Reshaping a nanobody against a DUF2513 domain-containing protein

The target, a DUF2513 domain-containing protein from Eubacteriales: MTIDTKHQVLYALYSEYQKDIPDMESINAAVLDMEVPVFNAALLKLQNEGYIQGFDWRPPETMDARKIISSYRKNIYLTRKGVEYVEKLASIAESMPARKKIAELAKQVGLFGMDILKSFILSQIT

The starting nanobody: QVQLVESGGGLVQAEGSLRLSCLVSGDTSGYLSMGWYRQAPGKQREFVARILRTGRAFYADSVRGRFTISKDNSKKTLYLQMGSLQPEDTAVYYCRLLMDTAYWGQGTQVTVSS

Predicted complex (target, then binder):
């Protein structure tokens, strides 16, 4: 059983958001072991659903979604809606310390056998 | 054209060690990461270890502390040093290179006898 790519990217962004000084650009295709078009499509879906903003994208020159080109400015920001959505899905209490939130998310992700994503999320607290 | 060729698999006794190699050829100047995955009979292919272009490495919980991933850019070779091998590590091990898309080797068999 696996978690779809949209949720994988959202959970990674959430784990970075929990830092005192997030660097949201550090969440990228490489750290998630995703093909670049898949990662960019996940970002577009998350933005269209209101979970992130600041993904400035450019339509492909062709109709092939694998050619989606991200924009020239990437100031991605996790919205309150996005934060609350993750916390509801992972049964994370808003009052938890950030390290515990990240650890709980990693635990929940690990239940789906998503070792790549789990290892990345845990690296956020080490 | 990008090609990946694994080597170093074989039969080894439990608690033994083995080193896998993956020779990378073709134009890989834009690669993002390389890694090792494995597939045991009747199971899905699972992540083992990966190393980013920057050298940052990640491991599955089941192999952490026993396996070490490394690369030699001058030889265009990815390595997996496997220590303290157990029968549960028996699988076909695949090399993966991530660039614009994922490239896979054909795999090398590792068999750990008890």
């Amino acid at each position: 059983m696996t978690i779809d790519t949209k949720h994988q990217v959202l959970y990674a962004l959430y784990s970075e958001y929990q830092k005192d000084i997030p660097d949201m650009e550090s969440i990228n295709a490489a750290v998630l072991d995703m093909e670049v078009p898949v990662f960019n499509a996940a970002l577009l879906k998350l933005q269209n659903e209101g979970y992130i903003q600041g993904f400035d994208w450019r339509p492909p020159e062709t109709m092939d979604a694998r050619k989606i080109i991200s924009s020239y400015r990437k100031n991605i920001y996790l919205t309150r809606k996005g934060v609350e959505y993750v916390e509801k899905l992972a049964s994370i209490a808003e009052s938890m310390p950030a390290r515990k939130k990240i650890a709980e998310l990693a635990k929940q992700v690990g239940l789906f056998g998503m070792d790549i994503l789990k290892s990345f999320i845990l690296s956020q607290i080490t | 054209q990008v090609q990946l060729v694994e080597s170093g698999g074989g039969l080894v006794q439990a608690e033994g060690s083995l080193r896998l190699s993956c020779l990378v050829s073709g134009d890989t100047s834009g690669y993002l990461s390389m890694g090792w995955y494995r597939q045991a009979p009747g199971k899905q292919r699972e992540f083992v270890a990966r190393i980013l272009r920057t050298g940052r490495a990640f491991y599955a919980d089941s192999v952490r502390g026993r396996f070490t991933i490394s690369k030699d850019n001058s030889k265009k070779t990815l390595y997996l040093q496997m220590g303290s091998l157990q029968p549960e590590d028996t699988a076909v091990y695949y090399c993966r290179l991530l660039m614009d898309t994922a490239y896979w080797g054909q795999g090398t068999q590792v068999t750990v006898s008890s």

The site has two main parts. In one, the target's A30, V31, V36 and P37 flank a loop carrying M34 and the acidic D33 and E35. In the other, a helix presents D115, I116, K118, S119, F120 and S123. At the start, the binder's CDR3 lies along the loop, while its F47, R56 and F58 meet the helix. Numbering runs sequentially along each chain and follows no antibody scheme.

Every structure and outcome here is computed, so better and worse describe predictions rather than measurements. Each variant is built on the running best and compared with it, and only substitutions from an improved variant carry forward.

1. What happens with M to L at position 34, in the binder's CDR1? Result: The variant scores about level with the starting design, which remains the running best. Neither side chain makes lasting contact with the target, so this exchange of hydrophobic residues probably leaves the interface much as it was.

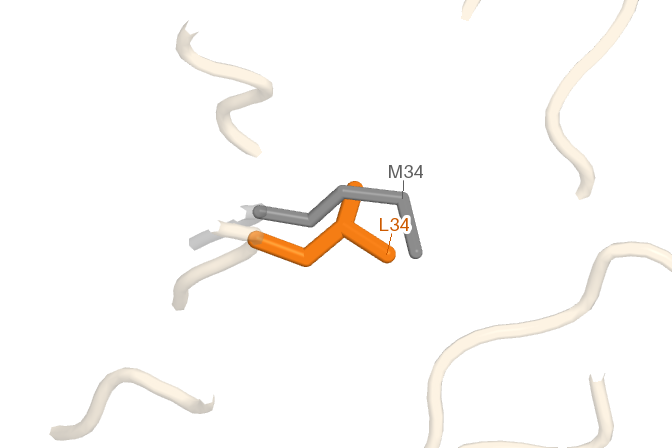
M to L at position 34, with no target residue near enough to draw; close-ups show old side chains in gray, new ones in orange and target residues in blue. Dashes in these pictures mark polar contacts in a single prediction; a bond that most other predictions lack is treated as absent in the text.

2. What about F to Y at position 58 in CDR2, together with T to I at position 101 in CDR3? Result: The pair is predicted to bind better and becomes the running best. The ring at 58 still rests on target F120, while I101 trades threonine's hydrogen bond to target E35 for packing against it. Nearby, binder D100 gains a backbone-to-backbone hydrogen bond with target V36, and binder R96 settles against target D33. A closer fit of CDR3 may explain the gain, though neither substitution can be credited alone.

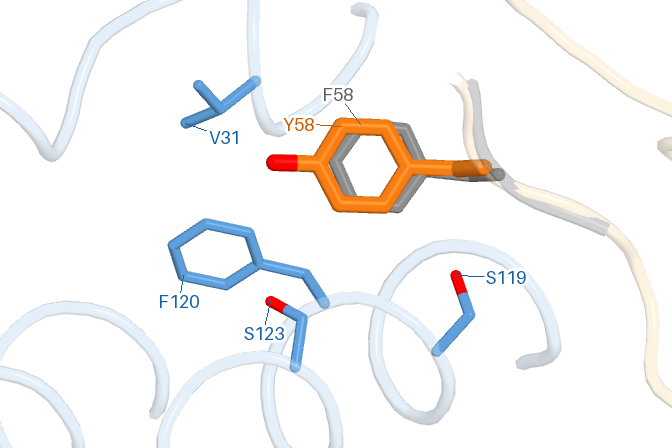
F to Y at position 58, with target V31, S119, F120 and S123.

3. How does R to N at position 96, in CDR3, fare? Result: It is predicted to bind far worse. R96 forms a salt bridge with target D33, lies against it and hydrogen-bonds to its backbone. Asparagine is shorter and neutral, so it probably cannot replace that grip, and the variant has no reliable placement on the target.

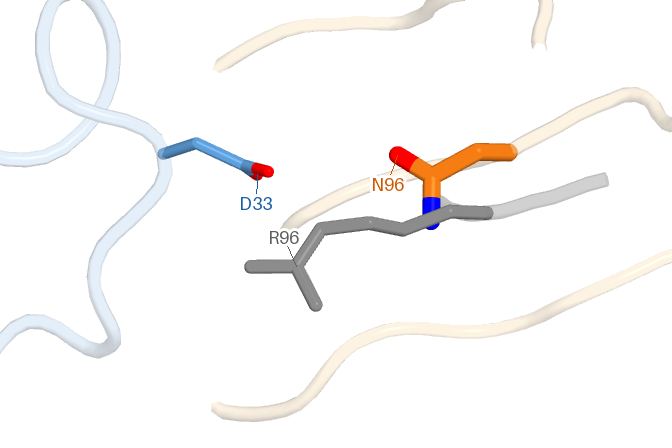
R to N at position 96, with target D33.

4. What follows from A to P at position 102, also in CDR3? Result: The substitution is expected to hurt greatly. A102 sits against target E35 and hydrogen-bonds to it through its own backbone. Proline lacks an amide hydrogen and restricts backbone shape, either of which could explain why no dependable complex emerges.

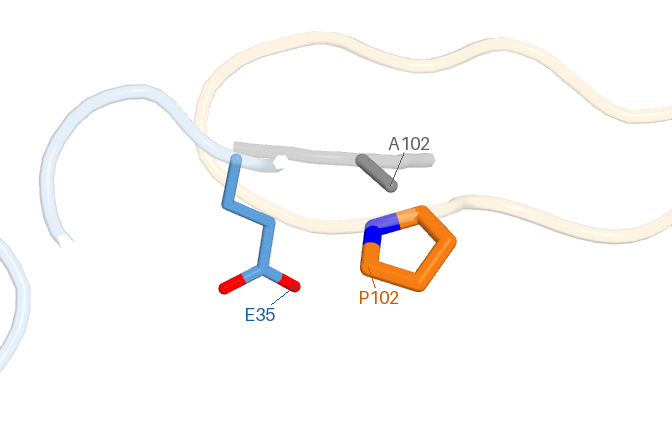
A to P at position 102, with target E35.

5. And M to E at position 99, with A to N at position 102? Result: This CDR3 pair scores far below the running best. M99 only grazes target V36, whereas A102 holds target E35, and the variant's binding geometry is uncertain. An added negative charge near an acidic loop may be responsible, as may crowding at 102.

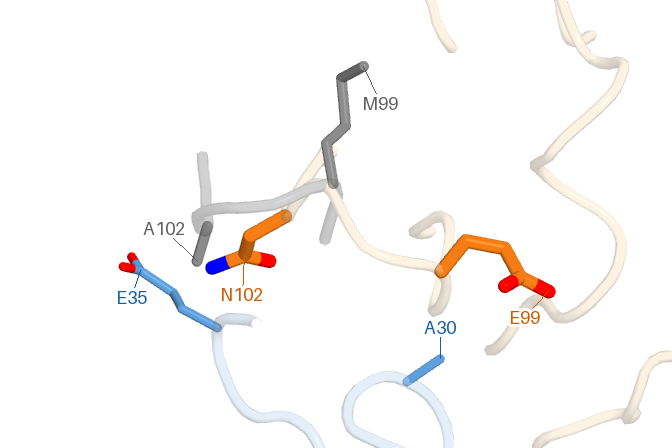
M to E at position 99 and A to N at position 102, with target A30 and E35.

6. What does R to I at position 96 do? Result: The variant is predicted to bind much more weakly, and it cannot be placed with confidence. Isoleucine offers a hydrophobic surface, but its side chain can form neither a salt bridge nor a hydrogen bond to target D33. Taken with the asparagine variant, this suggests that arginine's charge and reach matter.

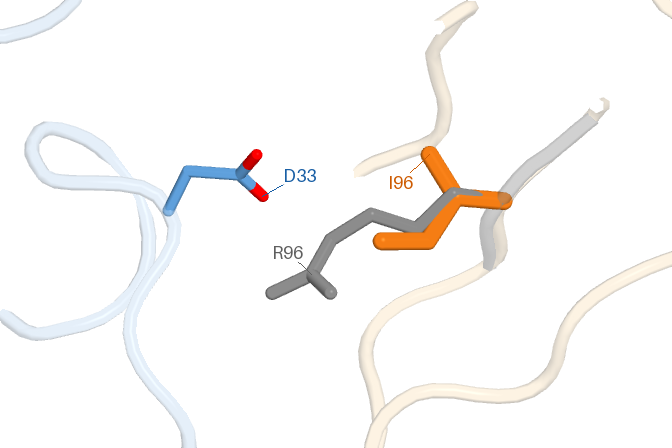
R to I at position 96, overlaid on the earlier design's pose, with target D33.

7. How about S to E at position 33 in CDR1, plus Y to R at position 58? Result: Together they are expected to hurt badly. The small binder S33 lies at the edge of contact with target A30 and D33, and Y58 leans on target F120. No convincing arrangement is found for the variant. Glutamate could repel target D33, and arginine gives up aromatic packing, but the effects cannot be separated.

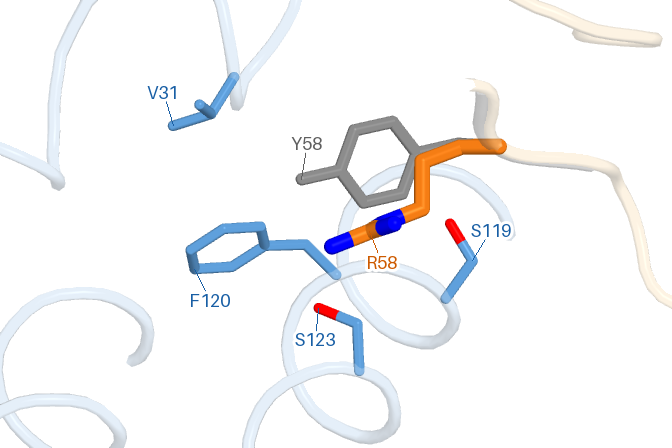
Y to R at position 58, overlaid on the earlier design's pose, with target V31, S119, F120 and S123.

8. What if CDR3 takes R to H at position 96, D to I at position 100 and A to N at position 102? Result: The variant scores far below the running best. The original residues hydrogen-bond to target D33, V36 and E35 respectively, and where their replacements sit is unresolved. Losing arginine could be enough, judging by variants 3 and 6, although the other substitutions may contribute.

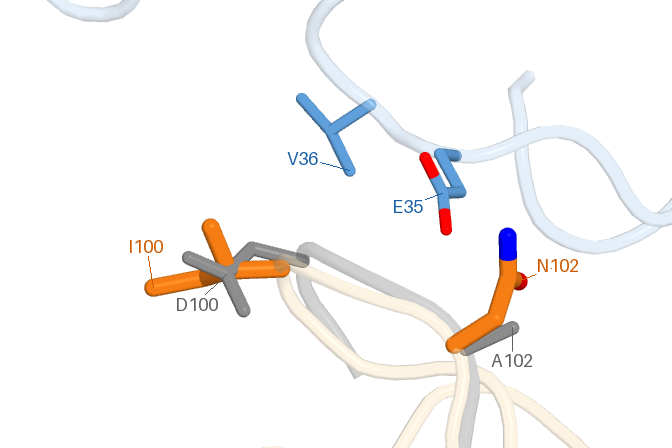
D to I at position 100 and A to N at position 102, overlaid on the earlier design's pose, with target E35 and V36.

9. What comes of G to N at position 30 in CDR1, with R to T at position 50 and Y to W at position 59 in CDR2? Result: This variant is predicted to bind more tightly, and all three substitutions carry forward. R50 lay against target V31 and D33 and hydrogen-bonded to the V31 backbone. The shorter T50 touches and hydrogen-bonds to D33, while binder Y58 takes over the bond to V31 and gains packing with target I116 and S119. Threonine plausibly makes room for the tyrosine. Elsewhere, binder E46 is no longer near the like-charged target D115, though binder Y37 and R96 lose some packing. N30, like the glycine, makes no stable contact, and position 59 merely shifts a glancing touch from target S119 to D115.

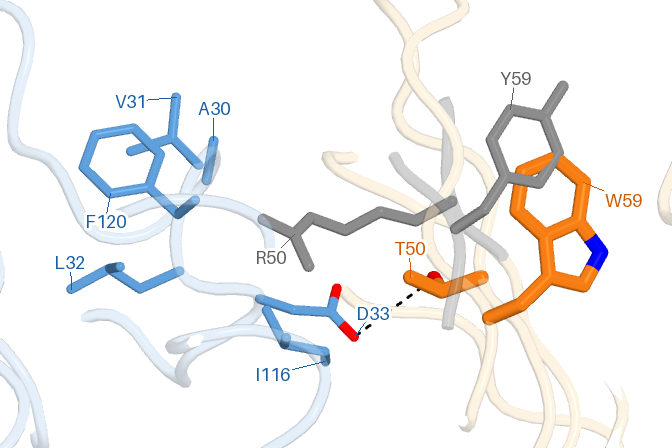
R to T at position 50 and Y to W at position 59, with target A30, V31, L32, D33, I116 and F120.

10. What is the effect of L to V at position 32, in CDR1? Result: It is predicted to bind far worse. Binder L32 rests on target A30, and with valine there is no trustworthy docking. The shorter, beta-branched side chain may fail to reach A30 or may alter the shape of CDR1.

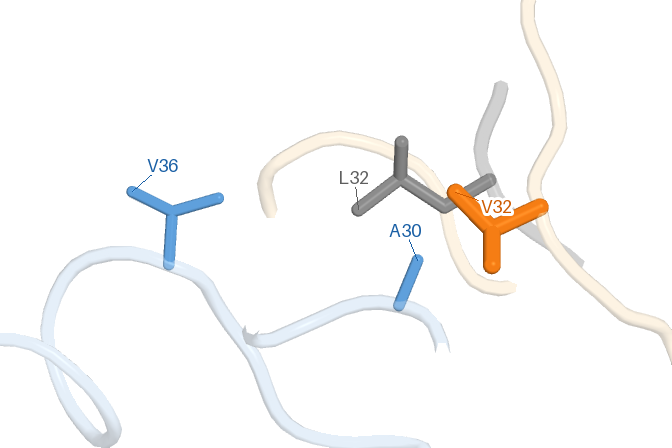
L to V at position 32, with target A30 and V36.

11. And A to I at position 57, in CDR2? Result: The variant scores above the running best and replaces it. Neither residue touches the target consistently, so the contacts do not explain the gain. Isoleucine might steady the backbone beside binder Y58.

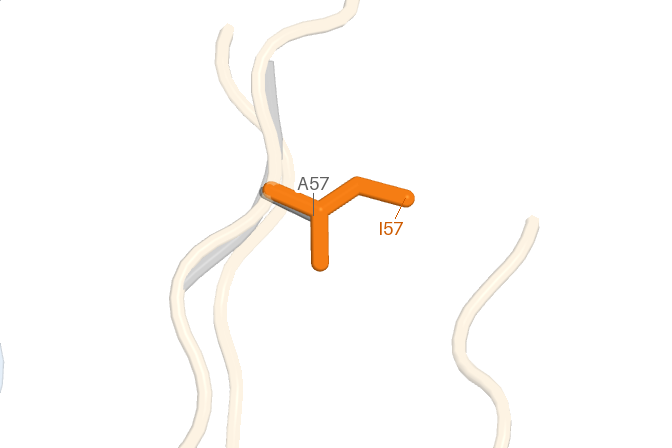
A to I at position 57, with no target residue near enough to draw.

12. How does the design respond to L to E at position 52, in CDR2? Result: The substitution is expected to hurt severely. L52 only brushes target A30, V31 and D33. Glutamate would bring a negative charge close to D33, a plausible reason why the variant finds no well-defined position.

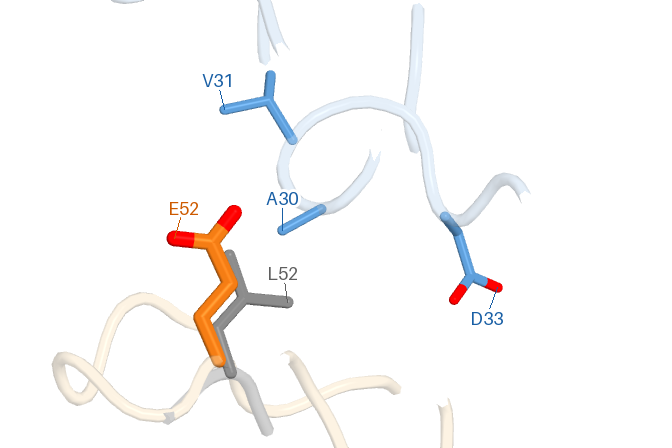
L to E at position 52, with target A30, V31 and D33.

13. What about Y to L at position 58, with D to Y at position 100? Result: The pair is predicted to bind worse. Y100 keeps the backbone bond and packing with target V36, and adds contact with target P37 and a hydrogen bond to the backbone of target R66. L58, however, retains only target S119, losing V31, I116 and F120. Binder T50 also lets go of target D33, and binder D61 loses its backbone bond to target D115. These losses appear to outweigh the new contacts.

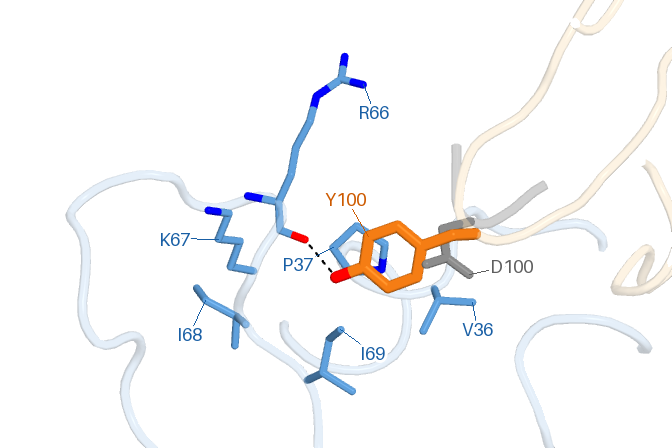
D to Y at position 100, with target V36, P37, R66, K67, I68 and I69.

14. What does Y to F at position 58 do on its own? Result: It scores far below the running best. Phenylalanine still meets target S119 and F120, but loses the hydrogen bond to the V31 backbone and the packing with I116. Binder T50 parts from target D33, and a new bond to D33 from binder Y37 apparently does not compensate. Since only a hydroxyl is removed, that group seems to hold this arrangement in place.

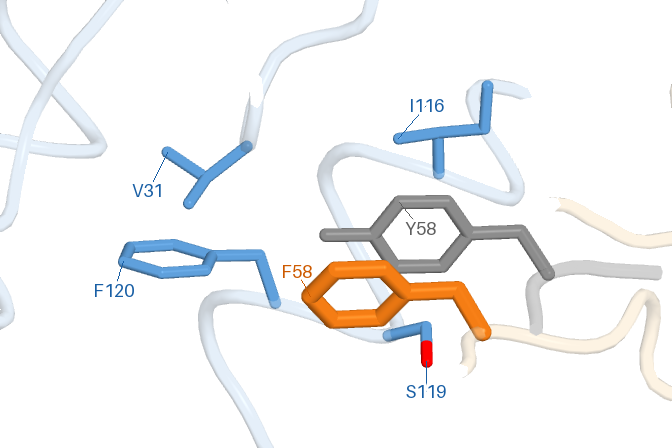
Y to F at position 58, with target V31, I116, S119 and F120.

15. How do L to F at position 32 and D to K at position 100 fare together? Result: The variant is predicted to bind about as well, and the running best stands. F32 keeps target A30 and also reaches V36, while binder T50 loses its hydrogen bond to target D33. K100 preserves the packing and backbone bond with V36 despite the reversed charge, as suits a contact made largely through the main chain.

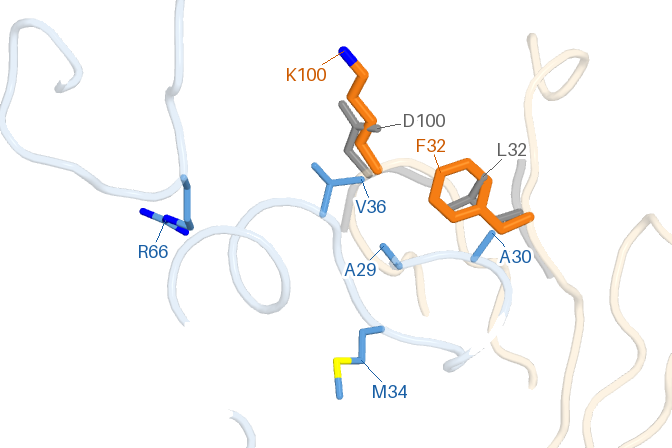
L to F at position 32 and D to K at position 100, with target A29, A30, M34, V36 and R66.

16. What happens with L to F at position 52? Result: It is predicted to bind much more weakly. Where leucine skims the surface, phenylalanine presses on target D33. Binder T50 loses its hold on that residue, and binder R56 loses its hydrogen bond to target S123. The larger ring probably displaces these polar contacts.

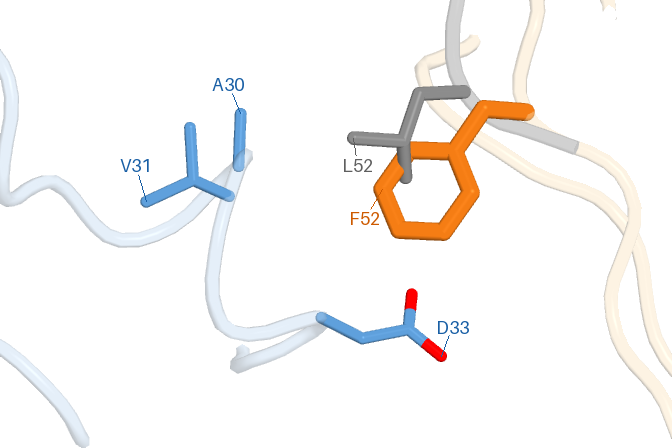
L to F at position 52, with target A30, V31 and D33.

17. What follows from T to R at position 50, restoring the starting residue? Result: The substitution is expected to hurt greatly. Arginine still lies against target D33, but hydrogen-bonds to the backbone of target A30 and V31 instead. Binder Y58 loses its own bond to V31, binder S33 its bond to D33, and binder F47 its contact with target D115. This supports the idea that R50 and Y58 compete for the same stretch of backbone.

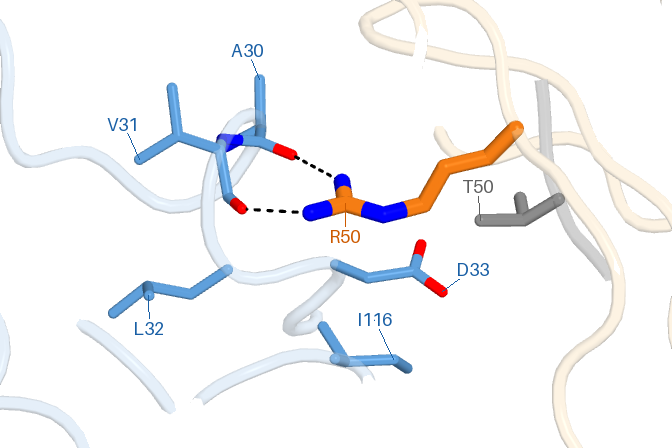
T to R at position 50, with target A30, V31, L32, D33 and I116.

18. What about Y to F at position 58, with I to T at position 101? Result: The variant scores far below the running best. Y58 links target V31 to the helix, and I101 by now nestles against target E35, P37 and R66. The variant's own contacts are too uncertain to read. Since F58 alone brings a large drop, the part played by T101 is unclear.

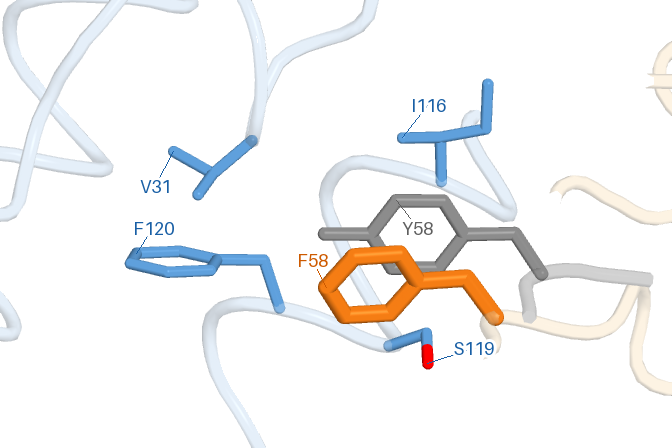
Y to F at position 58 in the paired variant, with target V31, I116, S119 and F120.

19. And T to R at position 50, with I to T at position 101? Result: This pair is predicted to bind far worse. R50 again takes the backbone of target A30 and V31, and binder Y58 loses its bond to V31 and its packing with target I116. T101 keeps target E35 but misses P37 and R66. That loss may matter, but arginine alone could account for a large drop.

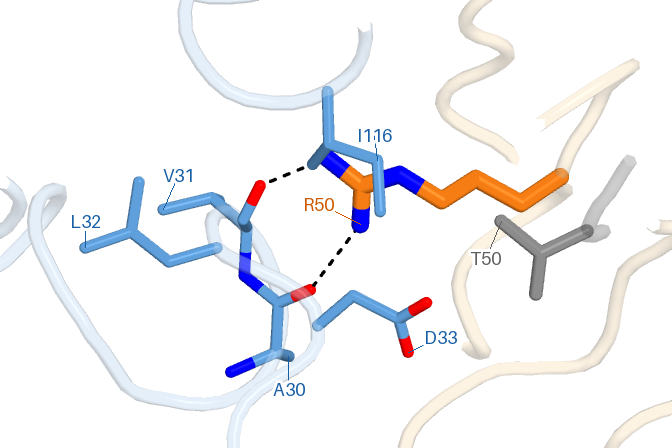
T to R at position 50 in the paired variant, with target A30, V31, L32, D33 and I116.

The best design overall is variant 11: QVQLVESGGGLVQAEGSLRLSCLVSGDTSNYLSMGWYRQAPGKQREFVATILRTGRIYWADSVRGRFTISKDNSKKTLYLQMGSLQPEDTAVYYCRLLMDIAYWGQGTQVTVSS

It is predicted to bind far better than the start, with a confidently modelled interface. It carries G to N at position 30, R to T at 50, A to I at 57, F to Y at 58, Y to W at 59 and T to I at 101.

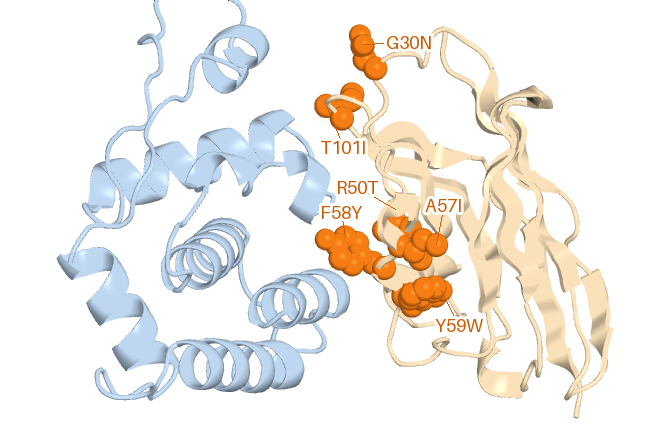
The final complex, with the target in pale blue, the binder in pale orange and side chains that differ from the start as orange spheres.

So what does this target want from a binder? The predictions favor surrounding target D33 with a long, positive arginine at binder position 96 and small hydroxyl side chains at 33 and 50. With threonine at 50, they favor tyrosine at 58, whose hydroxyl reaches the target V31 backbone while its ring lies on I116, S119 and F120. Binder F47, R56 and D61 also meet that helix. Isoleucine is favored at 57, although it makes no lasting contact.

Along target residues 33 to 37, the favored design uses hydrophobic L98 and I101, a small A102, and backbone hydrogen bonds from 100 and 102. The side chain at 100 seems open to change, and position 32 appears to need a hydrophobic residue as large as leucine. The predictions argue against replacing R96, removing the hydroxyl at 58, or placing arginine at 50 in the final design. They also disfavor valine at 32, proline at 102, and acidic or bulky aromatic replacements for L52.